Fitting a nanobody to the acidic helices of a Runella DUF86 protein

A helical surface lined with glutamates poses an awkward chemical problem. Its carboxylates are comfortable in water, and a binder that covers them has to replace that water with charged or hydrogen-bonding partners. The leucines and isoleucines between them call for nonpolar contact instead. This site, on a DUF86 domain-containing protein from Runella, presented both kinds of surface side by side.

The target sequence, which may be one domain of the protein, was: MKSDLLYLEHIQGCLLTIIEYTEEVSLEQFMQQRMIQDACIRQFEVMGEATKRVSMELREKYPSIKWKQMAGFRDRLIHDYLNVDLDLVWNASKYTSISLLIEIEEVLRVEINNEQTN

The starting binder was a 126-residue nanobody, numbered here sequentially rather than by an antibody scheme: DVQLVESGGGLVQAGGSLRVSCAASGRTFRILVTGWFRQAPGKEREFVAAIKRVTGVTYYADSVKGRFTISRDSAKNTVYLQMNSLKPEDTAVYYCAALTNQSAKDPENERNYDYWGQGTQVTVSS

Here is the predicted structure of the unmutated complex.
């Protein structure tokens, strides 16, 4: 559980970074700026790696969280080596990241501040 | 675009107490860690205390452990530093800082903080 909190905080940091990268960025600007696109994809990759290291015990405590989808999130954004689904990257970066952050911060709050760990 | 404003500084006698506050505004959900640093005249800025926004985990410099308490009021987006048993060597400008984009980084390292307040003077007289 101690290392689980570390990986959850890594996920939190990735999601906050993605939200910052797309803050005040329109869809049109996002589609024009390769650097932002690549930066967001990288953060989803780091998030996926951190998610793979969260214990099965903790994942079983929170079955409503889409752990498998988070772990493979980069692969869902990139159809194959040469094709990036930029509309999906945009939606994930702008909207999905916020919903995931809410879920991850609730897990962090429960696991550290709860007198009983599930 | 997070803004931080410190308040509560002042003059206090040695052995006394003082509470300083750090009010955050703007996009406060981005704050991972709020820290307090201090700088005495002619010295480098040094870490005092920090608190994680979500978990409430706290960190203290050895020089203040047992005397200072960092706390938060999430409803007011405010972090407090309660300073008890004050010594003349605690005299400094106290800065509030926010770490927003540096997950899993050392909260004691000032280079990890990307937003800073203007500072509030704390003077402890003998």
């Amino acid at each position: 559980m101690k290392s689980d909190l570390l990986y959850l905080e890594h996920i939190q940091g990735c999601l906050l970074t993605i939200i910052e990268y797309t803050e005040e960025v329109s869809l049109e600007q996002f589609m024009q700026q390769r650097m932002i696109q690549d930066a967001c994809i990288r953060q989803f990759e780091v998030m996926g790696e951190a998610t793979k290291r969260v214990s099965m015990e903790l994942r079983e405590k929170y079955p409503s969280i889409k752990w498998k989808q988070m772990a493979g999130f980069r692969d869902r954004l990139i159809h194959d080596y040469l094709n990036v689904d930029l509309d999906l990257v945009w939606n994930a970066s702008k909207y999905t990241s916020i919903s995931l952050l809410i879920e991850i911060e609730e897990v962090l709050r429960v696991e550290i501040n709860n007198e009983q760990t599930n | 675009d997070v803004q931080l404003v410190e308040s509560g500084g002042g003059l206090v006698q040695a052995g006394g107490s003082l509470r300083v506050s750090c009010a955050a505004s703007g996009r406060t959900f981005r704050i991972l860690v709020t820290g307090w640093f201090r700088q005495a005249p002619g010295k480098e800025r040094e870490f005092v205390a920090a608190i994680k926004r979500v978990t409430g985990v706290t960190y203290y410099a050895d020089s203040v452990k047992g005397r200072f308490t960092i706390s938060r009021d999430s409803a007011k987006n405010t972090v407090y530093l309660q300073m008890n048993s004050l010594k003349p060597e605690d005299t400094a400008v106290y800065y509030c800082a926010a770490l927003t984009n540096q997950s899993a980084k050392d909260p004691e390292n000032e280079r990890n903080y990307d937003y800073w307040g203007q500072g509030t003077q704390v003077t402890v007289s003998s």

All structures and outcomes below were computed, and none was tested by experiment.

In the starting model, the binder's CDR1 loop lay along one helix. Arg27 formed a salt bridge with the target's Glu23, and Arg30 with its Glu20 and Glu23, while Phe29 and Leu32 covered the target's Gln12, Leu16 and Ile19. In CDR2, Lys52 and Arg53 paired with the target's Glu9 and Glu105, respectively. Val54, Thr55 and Val57 rested on a second target helix, running from Glu105 to Ile112. Each mutant was made from the running best and compared with it, and every mutation belonged to the binder.

Ser103→Ala, in CDR3, was predicted to improve binding. The serine had only grazed the target's His10 and Gly13, whereas the alanine packed against its Glu9, and the binder's Gln102 settled onto the target's His10. Removing the hydroxyl probably let the loop sit closer without burying an unpaired polar group. This mutant became the running best.

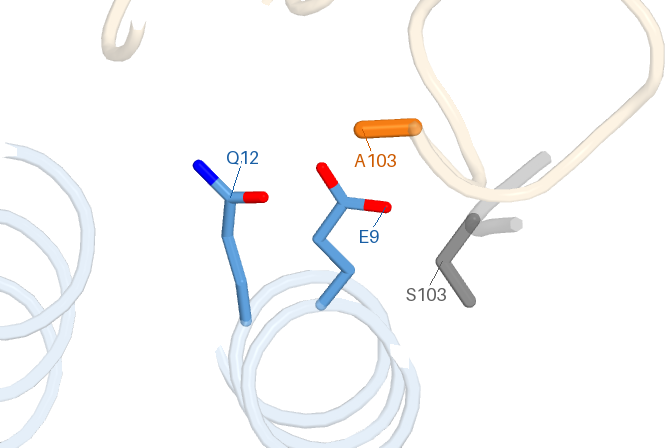
Ser103→Ala near the target's Glu9 and Gln12, with the old binder laid onto the new pose, the old side chain in gray, the new one in orange and target residues in blue. In every panel, a dashed line is a polar contact in that particular model; the text goes by what most predictions agree on, which may be fewer bonds.

Phe29→Gly and Leu32→Val, both in CDR1, were together superior by the score. Each gave up packing: position 29 left the target's Ile19 and just brushed Leu16, and position 32 kept only a faint hold on its Gln12 and Leu16. The binder's Gln102 also lost the target's His10. Meanwhile, Asn101 in CDR3 came to pack on the target's Leu16 and hydrogen-bond to its Glu20. A slimmer CDR1 may have made room for that asparagine, though neither mutation could be credited alone. Both were carried forward.

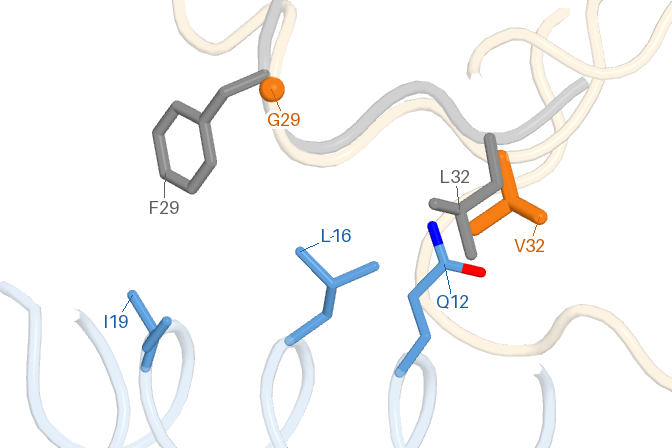
Phe29→Gly and Leu32→Val beside the target's Gln12, Leu16 and Ile19.

Lys52→Pro, Asn101→His and Ala104→Leu were predicted to impair binding severely. The mutant had no reliable placement on the target, so only the old contacts could offer clues. Proline could not replace the lysine's salt bridge to the target's Glu9, histidine altered the side chain bonded to its Glu20, and leucine added bulk near its His10. The running best stayed as it was.

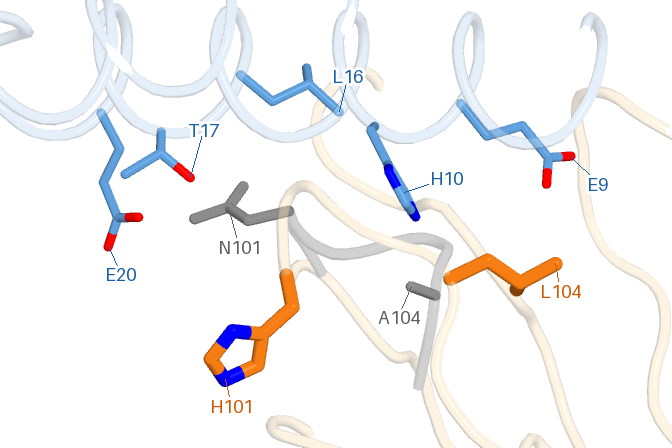
Asn101→His and Ala104→Leu, overlaid on the earlier pose near the target's Glu9, His10, Leu16 and Glu20.

Arg53→Gln, in CDR2, was far inferior by the score. The arginine had formed a salt bridge with the target's Glu105, and with glutamine the complex could no longer be modelled with confidence. Glutamine can donate hydrogen bonds, but it is shorter and neutral. Since nothing else changed, this was good reason to infer that the charge or reach of arginine mattered here.

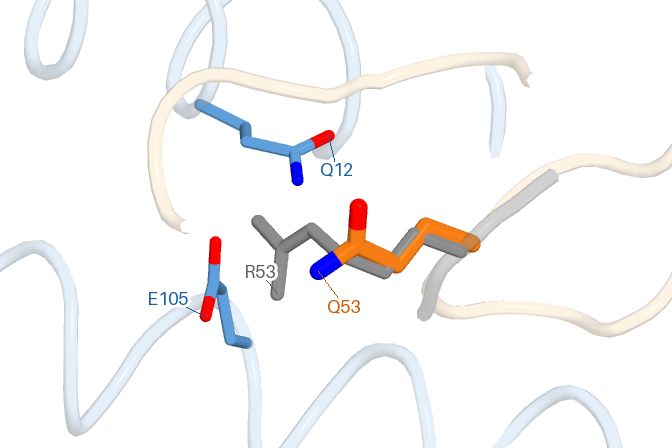
Arg53→Gln, overlaid on the earlier pose with the target's Gln12 and Glu105.

The pair Arg30→Ser and Ala103→Gly was predicted to destabilize the complex greatly, and its position on the target became uncertain. Serine was too short and lacked the charge to take over the arginine's salt bridge with the target's Glu20. Glycine removed the methyl group that had rested on its Glu9 and may also have loosened CDR3.

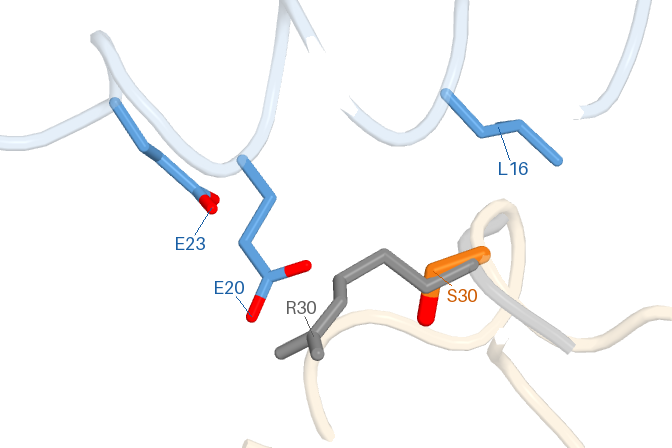
Arg30→Ser, overlaid on the earlier pose by the target's Leu16, Glu20 and Glu23.

With Val54→His and Asn101→Trp, the design was much inferior by the score and had no trustworthy pose. The valine had packed against the target's Glu105, and the asparagine had fitted between its Leu16 and Glu20. Rings at these compact positions may have held the binder away from the helices.

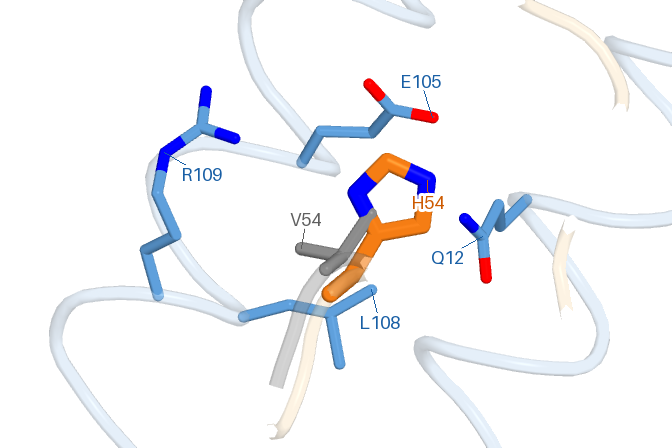
Val54→His, overlaid on the earlier pose among the target's Glu105, Leu108 and Arg109.

Gly29→Arg, Val54→Phe and Asn101→Gly were predicted to impair binding sharply, with no dependable arrangement of the two proteins. An arginine might seem a natural addition beside an acidic helix. Here, however, it came with a bulky ring where valine had met the target's Glu105, and with the removal of the side chain bonded to its Glu20. The arginine's own effect stayed hidden.

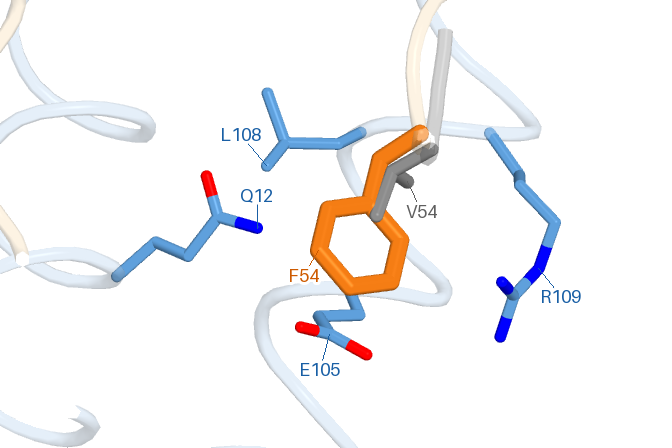
Val54→Phe, overlaid on the earlier pose against the target's Glu105, Leu108 and Arg109.

Thr34→Val, Val57→Ile and Ala103→Ser made a mutant far inferior by the score, and its docking was unresolved. Thr34 had made no steady contact with the target, Val57 had packed on the target's Ile112, and serine at 103 undid the earlier gain. These were mild changes, and the starting design had docked with that serine, so the contacts did not explain so large a drop.

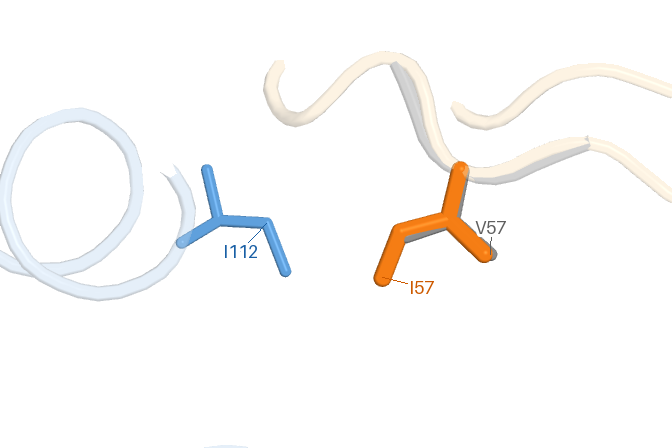
Val57→Ile, overlaid on the earlier pose next to the target's Ile112.

Arg30→Lys with Ala104→Arg was predicted to destabilize the complex heavily, leaving no convincing pose. Lysine kept the positive charge facing the target's Glu20, but lacked arginine's flat guanidinium group, which can grip both oxygens of a carboxylate. That difference may have mattered, or the long new side chain at 104 may have crowded the target's His10.

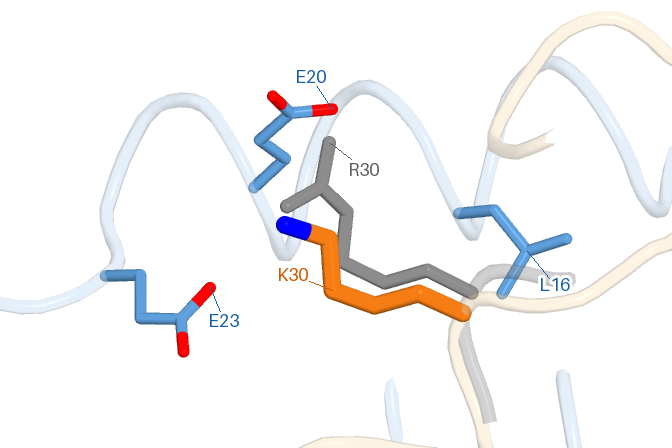
Arg30→Lys with the target's Leu16, Glu20 and Glu23.

For Arg53→Ile and Val54→Ile, the prediction was a major impairment of binding, without a settled pose. Both original residues had engaged the target's Glu105, one by charge and the other by packing. Isoleucine at 53 offered the carboxylate no partner. As with glutamine there, losing the salt bridge was a plausible cause, so little could be learned about isoleucine at 54.

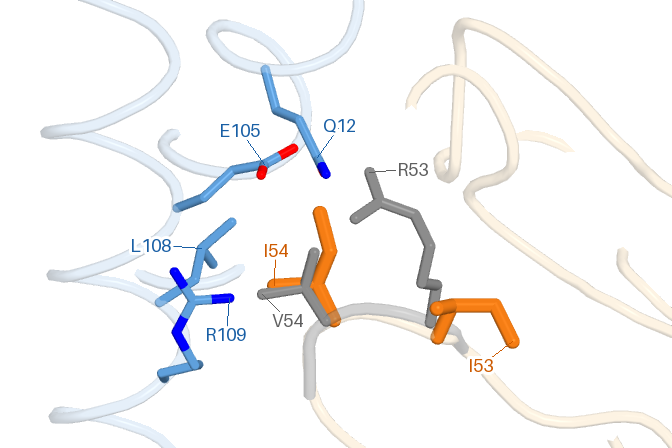
Arg53→Ile and Val54→Ile, overlaid on the earlier pose near the target's Glu105, Leu108 and Arg109.

Thr55→Ile and Ala103→Leu proved greatly inferior by the score, and the binder could not be placed reliably. The threonine had packed on the target's Leu108 and Ile112, so a more hydrophobic residue looked reasonable. But both replacements were larger, and leucine had to fit where a methyl group had met the target's Glu9. Crowding at either spot was a possible explanation.

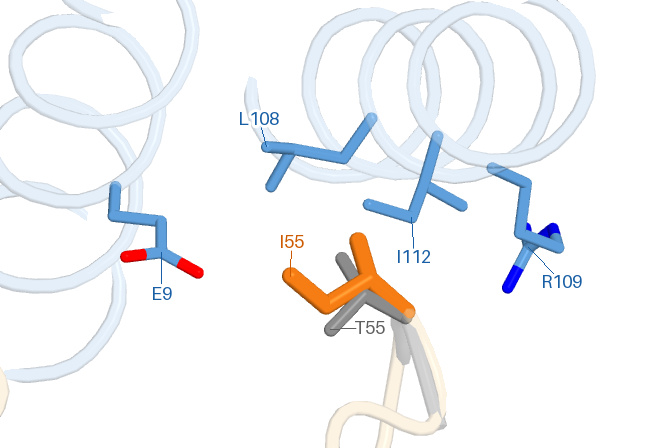
Thr55→Ile, overlaid on the earlier pose by the target's Leu108, Arg109 and Ile112.

Lys52→His and Asn101→Gln were predicted to destabilize the complex markedly, and no credible pose emerged. Histidine, shorter than lysine and mostly neutral at physiological pH, was an unlikely substitute in the salt bridge with the target's Glu9. Glutamine kept the amide but moved it one carbon farther out, possibly spoiling its alignment with the target's Glu20.

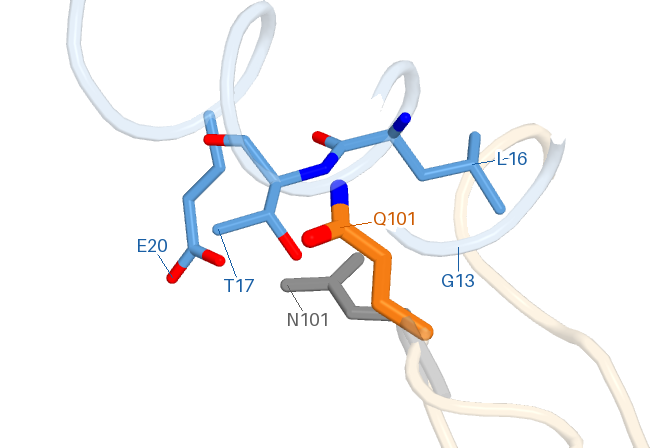
Asn101→Gln, overlaid on the earlier pose among the target's Gly13, Leu16, Thr17 and Glu20.

Arg53→Tyr and Asn101→Arg together ranked far inferior by the score, with the binding geometry left in doubt. The mutant kept the same net charge, but in effect moved an arginine away from the target's Glu105 and into the asparagine's place by its Leu16 and Glu20. This suggested that the placement of a charge mattered more than the total.

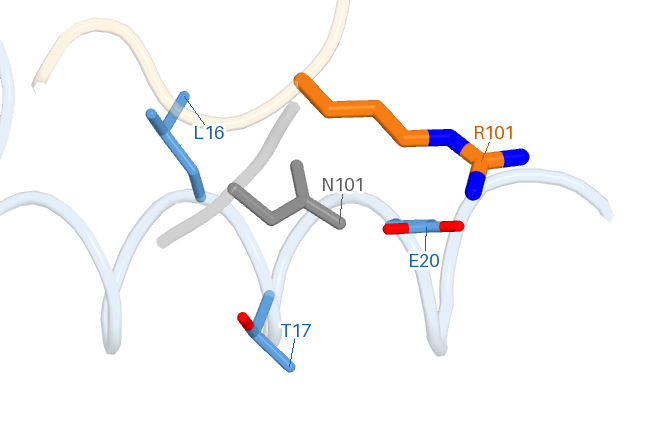
Asn101→Arg beside the target's Leu16, Thr17 and Glu20.

Arg30→Asp and Asn101→Ser were predicted to impair binding badly, and yielded no firm model of the complex. Both original side chains had bonded to the target's Glu20. Aspartate would likely turn attraction into repulsion, while serine may have been too short to preserve the hydrogen bond.

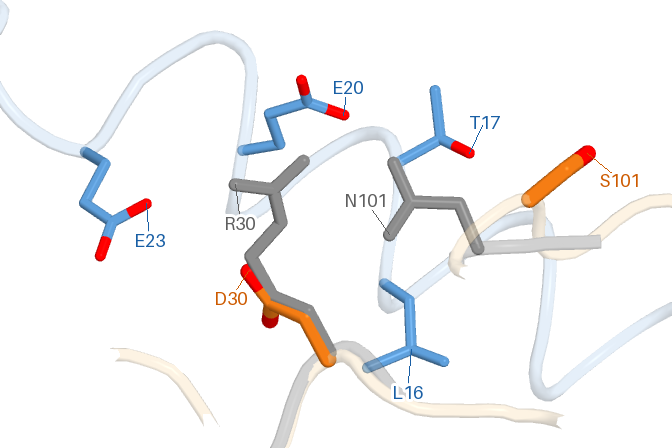
Arg30→Asp and Asn101→Ser, overlaid on the earlier pose near the target's Leu16, Thr17, Glu20 and Glu23.

Arg27→Ser, Gly29→Tyr and Val57→Met were predicted to improve binding greatly. Serine gave up salt bridges with the target's Glu23 and Glu24, and methionine only skimmed its Ile112. The tyrosine, however, packed across the target's Leu16, Ile19 and Glu23 and hydrogen-bonded to Glu23, its ring suiting the nonpolar patch and its hydroxyl the acidic edge. In CDR3, Asn101 added a hydrogen bond to the target's Thr17, and Gln102 packed on its Gly13. The tyrosine was an appealing explanation, but the gain belonged to the set. All three mutations entered the running best.

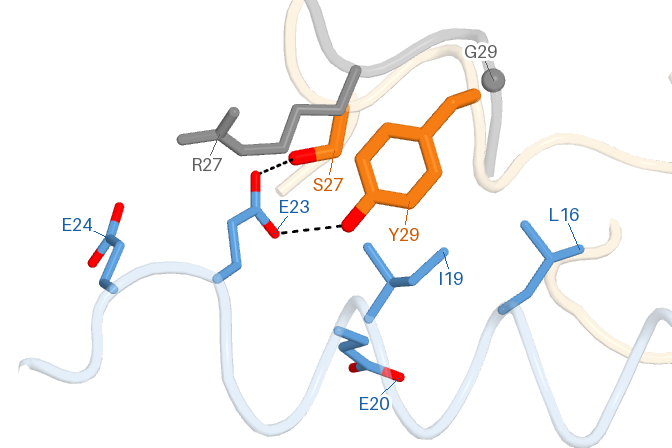
Arg27→Ser and Gly29→Tyr with the target's Leu16, Ile19, Glu20, Glu23 and Glu24.

Val32→Ile, Asn101→Ala and Gln102→Glu were predicted to destabilize the complex severely, and the pose became unreliable. Alanine could not supply the hydrogen bonds to the target's Thr17 and Glu20. Glutamate put a negative charge where glutamine had lain on its Gly13, facing an already acidic helix, and isoleucine restored some bulk near its Gln12 and Leu16. Any of these could have contributed.

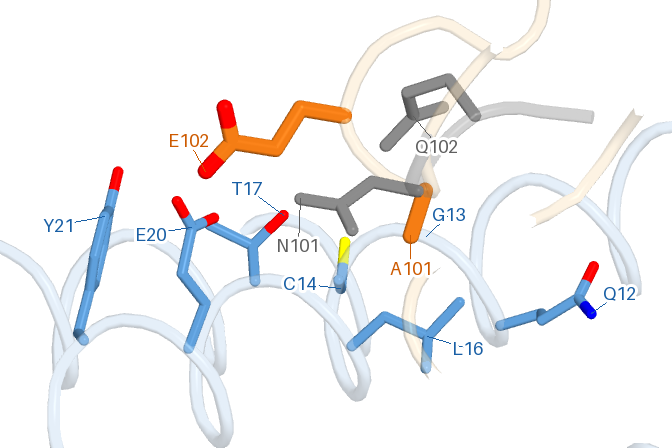
Asn101→Ala and Gln102→Glu, overlaid on the earlier pose along the target's Gly13, Leu16, Thr17 and Glu20.

Tyr29→Leu left predicted binding about the same. The leucine lost the tyrosine's packing on the target's Leu16, Ile19 and Glu23, along with the hydrogen bond, and packed instead on the target's Leu101. The tyrosine's particular contacts therefore seemed dispensable, perhaps because another nonpolar contact could compensate. The running best kept its tyrosine.

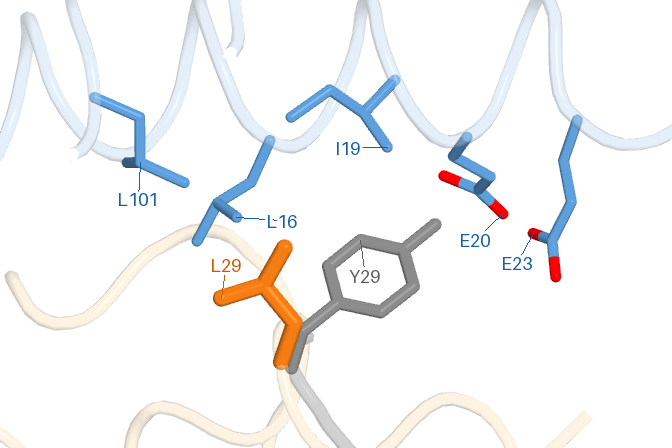
Tyr29→Leu with the target's Leu16, Ile19, Glu23 and Leu101.

The best design overall carried Arg27→Ser, Phe29→Tyr, Leu32→Val, Val57→Met and Ser103→Ala. It was far superior to the start by the score, and its interface was predicted with confidence.

Its sequence was: DVQLVESGGGLVQAGGSLRVSCAASGSTYRIVVTGWFRQAPGKEREFVAAIKRVTGMTYYADSVKGRFTISRDSAKNTVYLQMNSLKPEDTAVYYCAALTNQAAKDPENERNYDYWGQGTQVTVSS

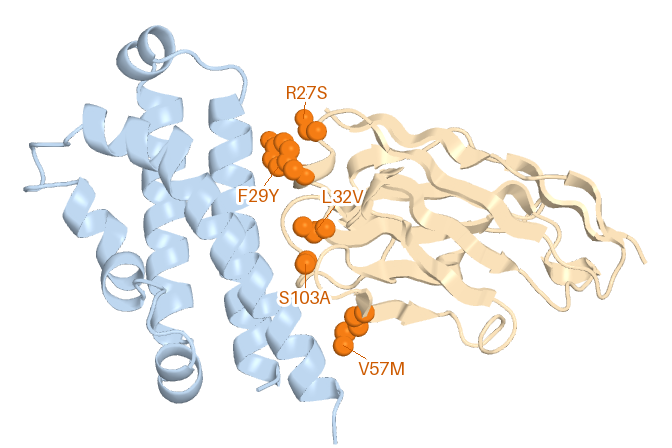
The whole final complex, with the target in pale blue, the binder in pale orange and the side chains that differ from the start as orange spheres.

The predictions favored a binder with well-placed positive charges: Lys52 for the target's Glu9, Arg30 for its Glu20 and Arg53 for its Glu105. Only Arg53 was changed in isolation, making it the clearest case, whereas the salt bridges of Arg27 could be given up. In CDR3, they favored the short amide of Asn101 against the target's Leu16, Thr17 and Glu20, a neutral Gln102 over its Gly13, and a small Ala103 against its Glu9. Compact Val54 and Thr55 suited the target helix from Glu105 to Ile112, and binder position 29 accepted either tyrosine or leucine.

The changes to avoid, by these predictions, were removing the three anchoring charges, adding acids opposite the target's glutamates, replacing the binder's Asn101 and enlarging its positions 54, 55, 103 or 104. Most of those warnings came from combined mutations, so they marked likely risks rather than proven faults of single residues.